# Substitutions in a minibinder against EngB

The target is the probable GTP-binding protein EngB from Eubacteriales.

Target sequence: MKLENVVFVRSAVDERGFPNDSRRRIVFAGRSNVGKSSTINSLTGKKGFARVSSMPGKTVFVNLFLVDDRRWLVDLPGYGYSKTSKAERERYSALIDAYLTHDMQDISKFVLIVDIRHKPTADDRLMADWARAYHLPLMVVANKADKLKPAQIAPAVELIRTELGLSQEDTLIPFSAENHSGRDTVIGAILAE

Starting binder: RKRRYPSKRLRKLFMLALIYLAGDDDDDDDDGDYDPDLSEENKKKVKKYYKAFLKVAKEEQKQ

Modelled complex:
Amino acid sequence: MKLENVVFVRSAVDERGFPNDSRRRIVFAGRSNVGKSSTINSLTGKKGFARVSSMPGKTVFVNLFLVDDRRWLVDLPGYGYSKTSKAERERYSALIDAYLTHDMQDISKFVLIVDIRHKPTADDRLMADWARAYHLPLMVVANKADKLKPAQIAPAVELIRTELGLSQEDTLIPFSAENHSGRDTVIGAILAE
Amino acid sequence: RKRRYPSKRLRKLFMLALIYLAGDDDDDDDDGDYDPDLSEENKKKVKKYYKAFLKVAKEEQKQ
């Protein structure tokens, strides 16, 4: 099973642009620079698909796509970007909160992208804790696995599991947007249930 | 099968924690709101708001 026939619908800067139907939403979250856009492109087989990420001092928005006319794919702006005014940070924070609250009942997967090479950050943990607090179906994709030797993968995965407070029952998948390793496993986990 | 919506209090704590995580850079843009101590103060605020978030979330889940 694949994430095929993906079309961009619109960018939303507030609730007026959020989905207004009961389709399931697959939501992607992650720090700037973890390769969230490349991950979405890999999973959907599209190039240049997620073209705009959040920028300091610029309008922040959520990108909305439809997959097979059956599911929304929701690309949240990346967090942890440091070069912003306080007003922009408040706008970013309000948008994320408004989106997650708006679509909370319809989120079928909350996909948190992290960089397998690094210890997850406090904001990664905050997003994971938020998802758990409200029973969102959290899964973690540890991108950039192509940058590690095979023997380094398992220890890195366990470090991420510990730092994000995940159990062995939680979905945590090493992945590479670059060479597509783990792609079928990630797609399977996204489409499960 | 409905998930419980987060309280207004919990949403506020989440947003505050997220604001100070995103603003951990002390960029000296002098366009009117520069604060040279913001990074260290932000670290304290992140820790404060994140701890409060976890406490409130746990309390609300018991309900």

All structures here are computed, and every judgment of binding rests on a prediction rather than a measurement.

## Y20Q and L54N

Binder Tyr20, in the first helix, grazes the target's Lys86, while Leu54, in the second, rests against its Asp129. The variant is predicted to bind worse than the starting design, which remains the current lead. Neither new amide keeps a steady contact, suggesting that the larger or more hydrophobic originals cover the surface better.

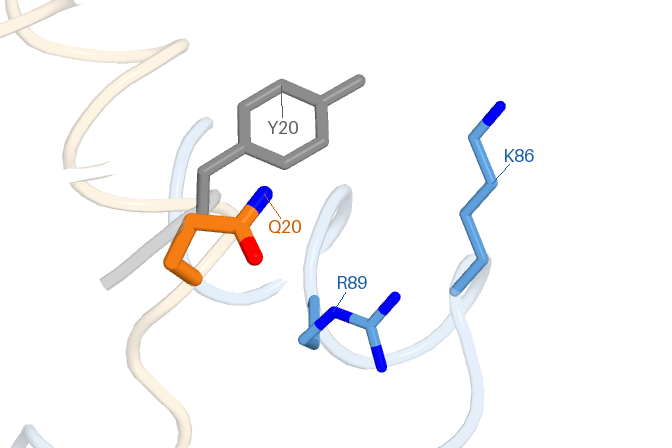
Y20Q near target Lys86 and Arg89, with the old side chain gray, the new one orange and target residues blue. The close-ups each come from a single predicted structure, whose polar contacts are dashed; some don't hold up in repeat predictions, and the text doesn't count them.

## Y5N, R11K, M15K and G23K

Binder Tyr5 lies against target Thr101, Met104 and Gln105. Arg11 pairs with target Asp97 and hydrogen-bonds to Thr101, Met15 touches Ser93 and Asp97, and Gly23 is free. According to the prediction, these substitutions make the binder worse at holding the target.

The binder shifts, and Lys11 and Lys15 both form salt bridges with Asp97, but Asn5 retains only Met104. Losing the broad aromatic ring may outweigh the added charge pairing.

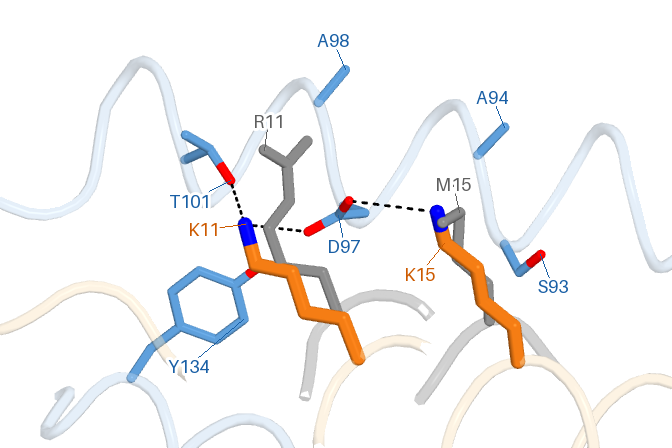
R11K and M15K beside target Ser93, Asp97 and Thr101.

## A17L and D25Q

Binder Ala17, in the first helix, touches the target's Leu126, while Asp25, in a loop, has no steady partner. Modelled with the target, the variant appears a far stronger binder and becomes the current lead.

Leu17 offers Leu126 a larger hydrophobic surface, and Gln25 hydrogen-bonds to target Arg31 and touches Thr121. As the binder resettles, its Leu18 reaches target Tyr79 and its Glu60 bonds to Tyr134. Either substitution, or the new seating, could explain the gain.

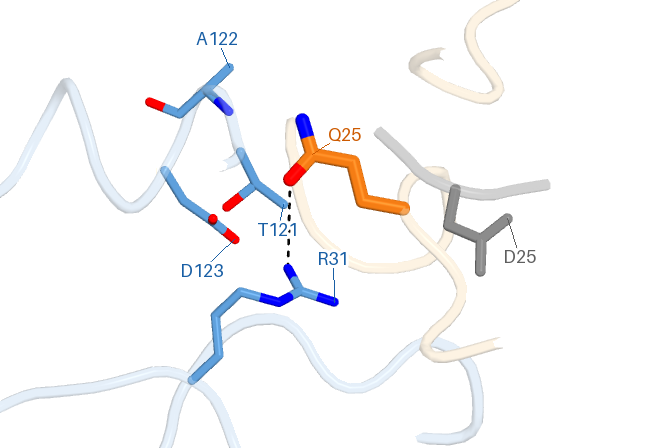
D25Q near target Arg31 and Thr121, with the old binder laid onto the new pose.

## Y5L and Y50K

Binder Tyr5 spans target Thr101, Met104 and Gln105. Tyr50 rests on target Leu126 and hydrogen-bonds to Asp129 and the backbone of Arg125 and Leu126. The computed verdict on this pair is detrimental.

Leu5 keeps only Met104, and Lys50 merely brushes Arg125 and Asp129. A flexible lysine seems a poor replacement for a ring that both packs and positions a hydroxyl.

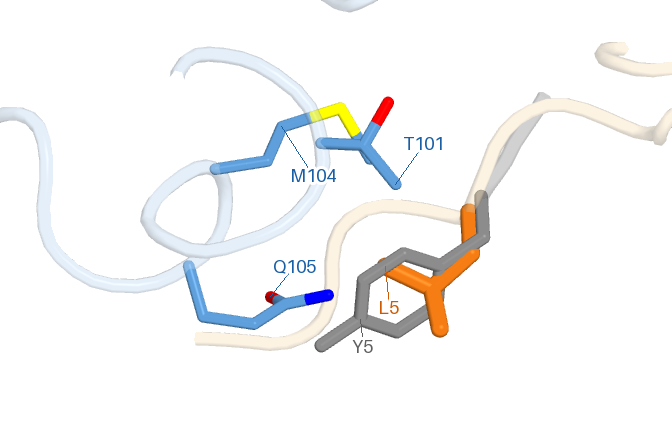
Y5L beside target Thr101, Met104 and Gln105.

## Y5I, L10F, L18F and F53N

Besides Tyr5, this trial alters binder Leu10, which touches target Tyr134, and Phe53, which covers Leu126 and Trp130. Leu18 nestles among the target's Tyr79, Ser93, Ile96, Leu126 and Met127. In short, predicted binding is far worse.

The binder moves: Ile5 loses Gln105, Phe10 meets Ala133 instead, Phe18 gives up Ser93 and Ile96 for Tyr92 and Trp130, and Asn53 loses contact. Crowding at position 18 and lost hydrophobic cover at 53 are both plausible causes.

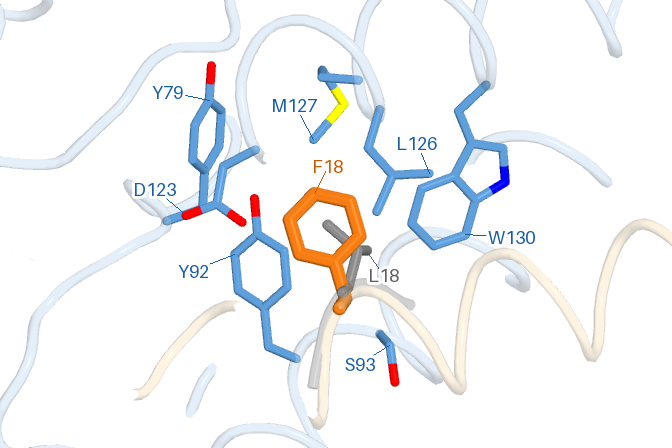
L18F among target Tyr79, Tyr92, Leu126, Met127 and Trp130.

## M15V and A22P

In the binder's first helix, Met15 touches target Ser93, Ala94 and Asp97, and Ala22 touches Gly80 and Arg89. The variant is predicted to bind about as well as the current lead, which is retained. Val15 keeps Ser93 and Asp97, while Pro22 only skims Asp123, so the contacts given up seem dispensable.

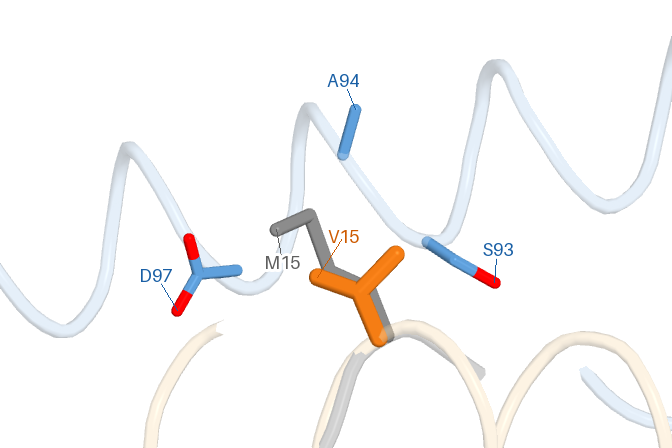
M15V beside target Ser93, Ala94 and Asp97.

## R4P, L10A, M15K and L21I

Binder Arg4 grazes target Met104 and Tyr134, Leu10 touches Tyr134, Met15 lies over Ser93, Ala94 and Asp97, and Leu21 meets Ala122 and Asp123. The prediction has these substitutions making the binder better at holding the target, and all are carried forward.

Pro4 settles against His135, Ala10 largely withdraws, and Ile21 keeps the same partners. Lys15 preserves the methionine's packing and adds a salt bridge to Asp97. That bridge and a stiffer loop may help, though M15K also appeared in an earlier, unfavorable combination.

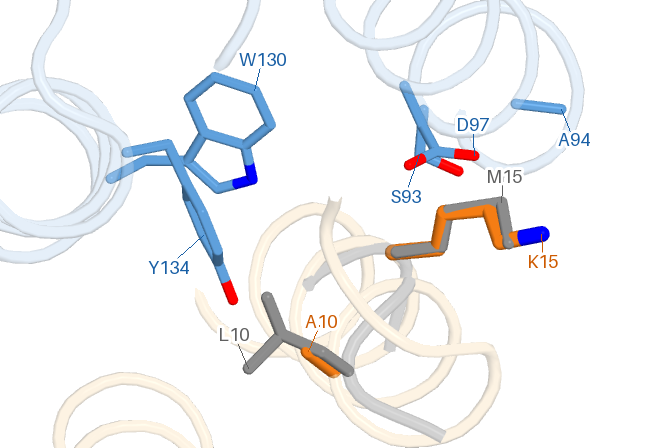
M15K and L10A near target Ser93, Ala94, Asp97 and Tyr134.

## P4H, P6V, A57V and E60Y

Binder Pro4 touches target His135, and Pro6 touches Met104 and Tyr134. In the second helix, Ala57 grazes target Ala133 and Tyr134, and Glu60 hydrogen-bonds to Tyr134. In the modelled complex, the variant appears a weaker binder.

His4 turns to Gln105, Val6 loses Met104, and Val57 and Tyr60 meet only Ala133. The binder shifts, and its Arg3 lets go of Met104 and Gln105, perhaps because the prolines held that loop in shape.

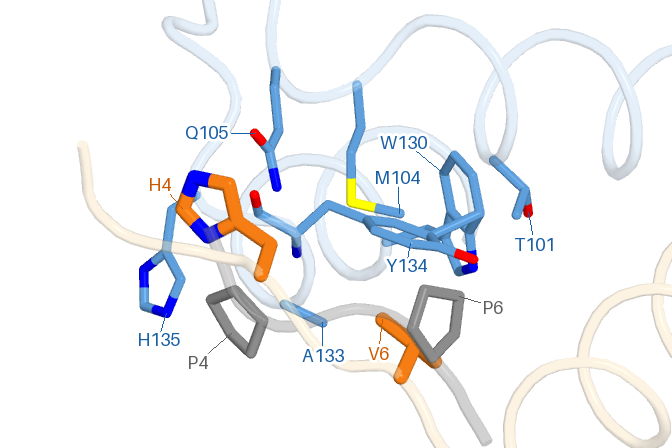
P6V and P4H near target Met104, Gln105, Tyr134 and His135.

## P6R and G32A

Binder Pro6 sits against the target's Met104 and Tyr134, while Gly32 is a loop residue without a steady partner. The computed verdict is strongly detrimental.

Arg6 gains a salt bridge to Asp97 and a hydrogen bond to Thr101, but binder Tyr5 loses Met104 and Gln105. Ala32 makes no steady contact. The new bonds may come at the cost of loop geometry, though an indirect effect of G32A remains possible.

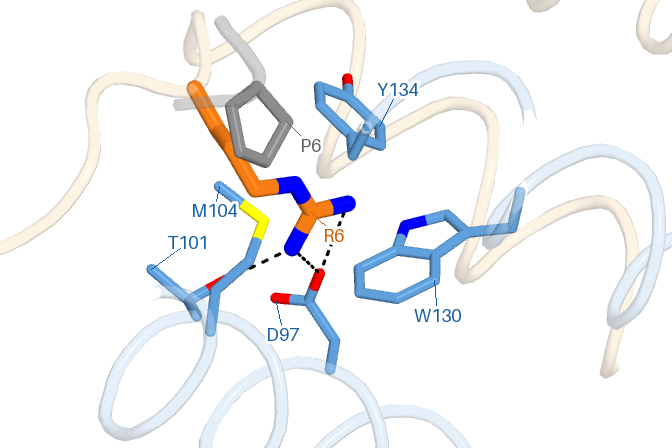
P6R among target Asp97, Thr101, Met104, Trp130 and Tyr134.

## R3E, L18F, Y34M and Y50F

Binder Arg3 hydrogen-bonds to the backbone of target Met104, Ile107 and His135. Leu18 fills its hydrophobic site, Tyr34 has no steady target contact, and Tyr50 bonds to target Asp129 and nearby backbone. The upshot is far worse predicted binding.

The model finds no reliable placement, so contacts cannot explain the result. Chemically, glutamate cannot donate arginine's hydrogen bonds, and phenylalanine lacks tyrosine's hydroxyl.

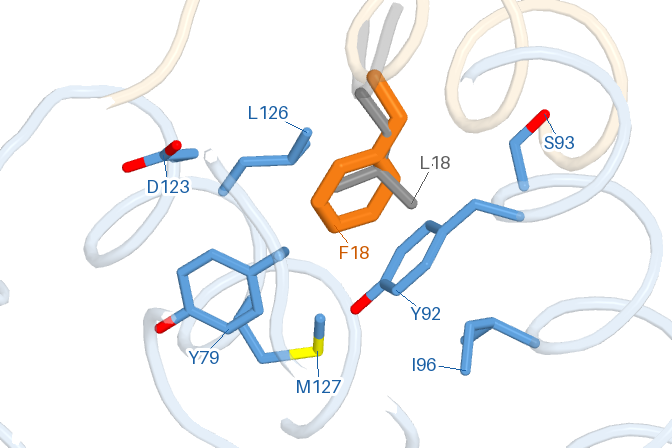
L18F with target Tyr79, Ile96, Leu126 and Met127.

## K2E, D27E, D29E and D30S

These binder loop residues are peripheral: Lys2 grazes target Gln105, Asp27 brushes Tyr81 and Lys83, Asp29 touches Tyr81, and Asp30 is free. Predicted binding is about the same, and the current lead stands. Glu2 and Glu29 only skim the target, and Glu27 and Ser30 stay clear, suggesting that these positions contribute little.

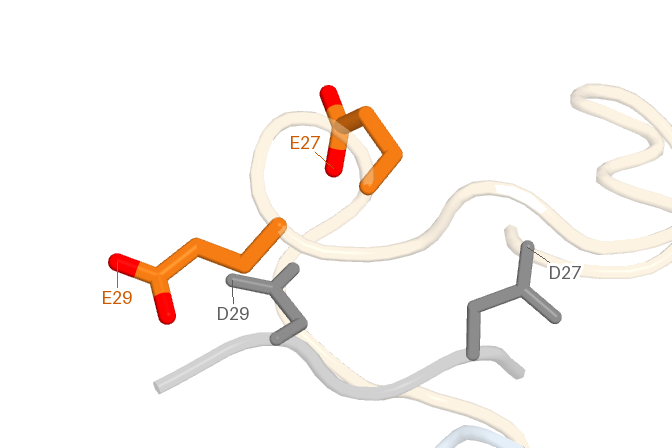
D27E and D29E, with the old binder laid onto the new pose and no target residue close enough to draw.

## P4Y and F14W

Binder Pro4 touches target His135, and Phe14 lies among Ile96, Asp97, Leu126, Met127 and Trp130. These substitutions are predicted to weaken the binder's hold.

Tyr4 loses His135. Trp14 additionally reaches Leu100, but binder Lys15 loses target Ala94 and Leu18 loses Tyr79. The larger ring may wedge the helix outward, or the missing proline may be responsible.

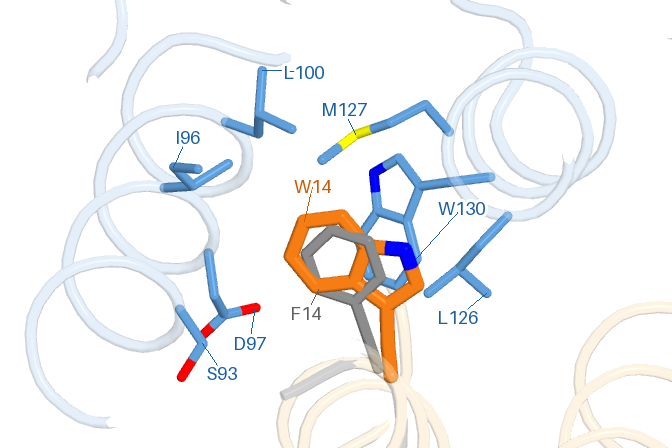
F14W among target Ile96, Leu100, Leu126, Met127 and Trp130.

## P6V and L18G

Binder Pro6 meets target Met104 and Tyr134, while Leu18 lies between the helices bearing Ile96 and Leu126. As modelled, the variant seems a far weaker binder. No dependable placement emerges, but glycine would be expected to leave the hydrophobic site empty and destabilize the binder's helix.

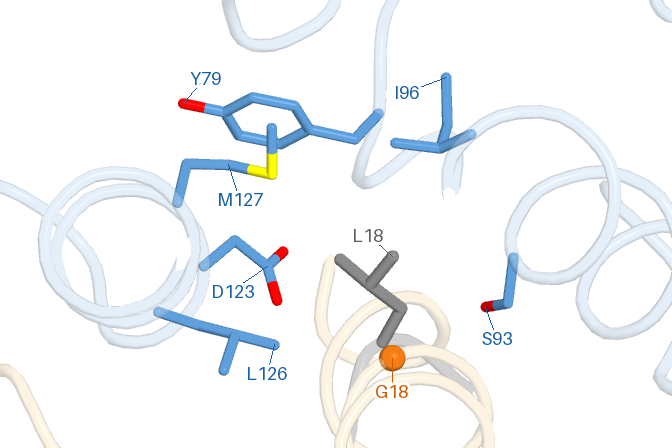
L18G with target Tyr79, Ile96, Leu126 and Met127.

## K2R, A10M, L18Y and D26E

Binder Lys2, Ala10 and Asp26 lightly touch target Gln105, Tyr134 and Ser82, respectively, whereas Leu18 is closely surrounded. The predicted effect is strongly detrimental.

Arg2, Met10 and Glu26 remain marginal. Tyr18 trades Ile96 and Met127 for Arg89 and Tyr92, the binder shifts, and its Phe14 loses Ile96, Asp97 and Met127. As with phenylalanine, the ring probably fits this site poorly.

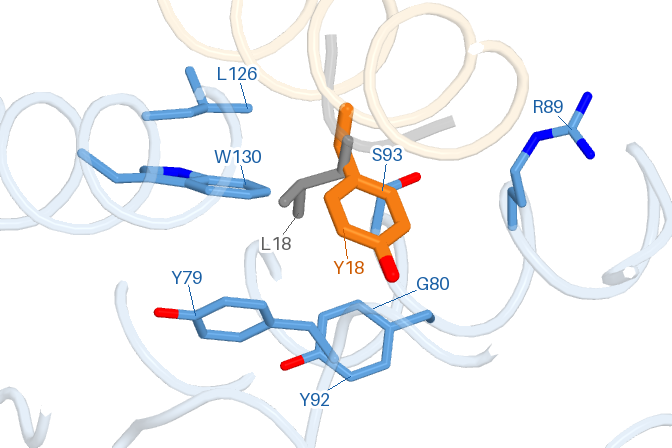
L18Y among target Tyr79, Arg89, Tyr92, Ser93 and Leu126.

## P4K, D28L, D30E and Y50I

Binder Pro4 touches target His135, Asp28 and Asp30 have no steady partners, and Tyr50 bonds to target Arg125, Leu126 and Asp129. In brief, binding is predicted to be worse.

Lys4 loses His135, Leu28 and Glu30 stay clear, and Ile50 loses contact. Binder Glu60 also loses its bond to target Tyr134. Isoleucine presumably lacks the reach and hydroxyl that position 50 needs.

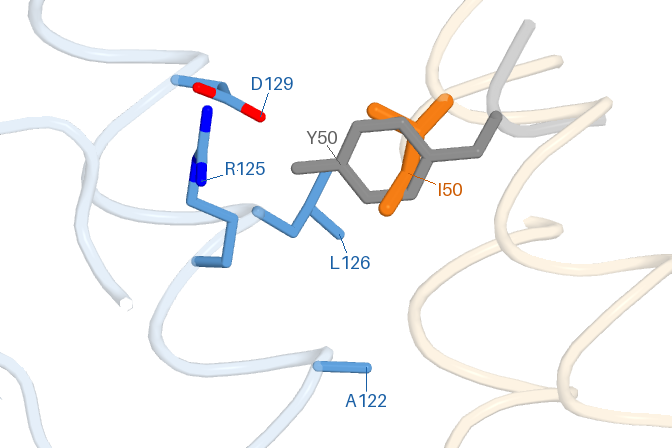
Y50I near target Arg125, Leu126 and Asp129.

## What the target wants

The best design carries R4P, L10A, M15K, A17L, L21I and D25Q, and is predicted to bind far better than the starting design, with a confidently modelled interface.

Final binder: RKRPYPSKRARKLFKLLLIYIAGDQDDDDDDGDYDPDLSEENKKKVKKYYKAFLKVAKEEQKQ

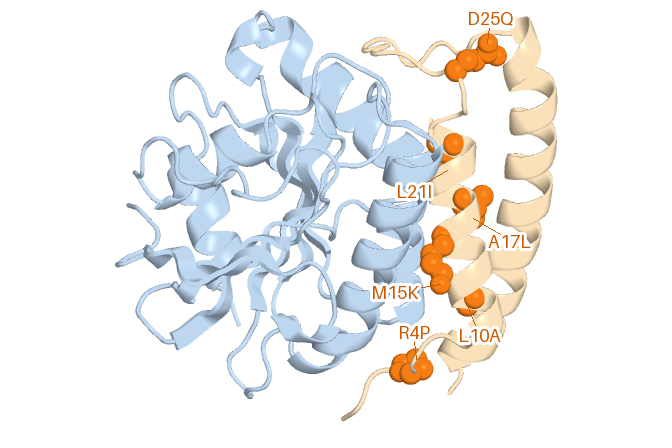
The final complex, with the target pale blue, the binder pale orange and side chains that differ from the start as orange spheres.

No substitution was tested alone, so these preferences are inferred. The predictions favor a fitted hydrophobic core of binder Phe14, Leu17, Leu18 and Phe53 around target Ile96, Leu126, Met127 and Trp130. Position 18 appears to need a medium aliphatic side chain.

Around that core, they favor positive residues at binder positions 11 and 15 facing target Asp97, and a tyrosine at 50 bonding to Asp129 and nearby backbone. In the binder's N-terminal loop, they favor Arg3 for backbone hydrogen bonds and Tyr5 for broad packing, flanked by Pro4 and Pro6. Positions 2, 27, 29 and 30 seem tolerant.

They disfavor aromatic rings or glycine at 18, replacing either interface tyrosine or those prolines, and adding contacts that displace a neighbor's.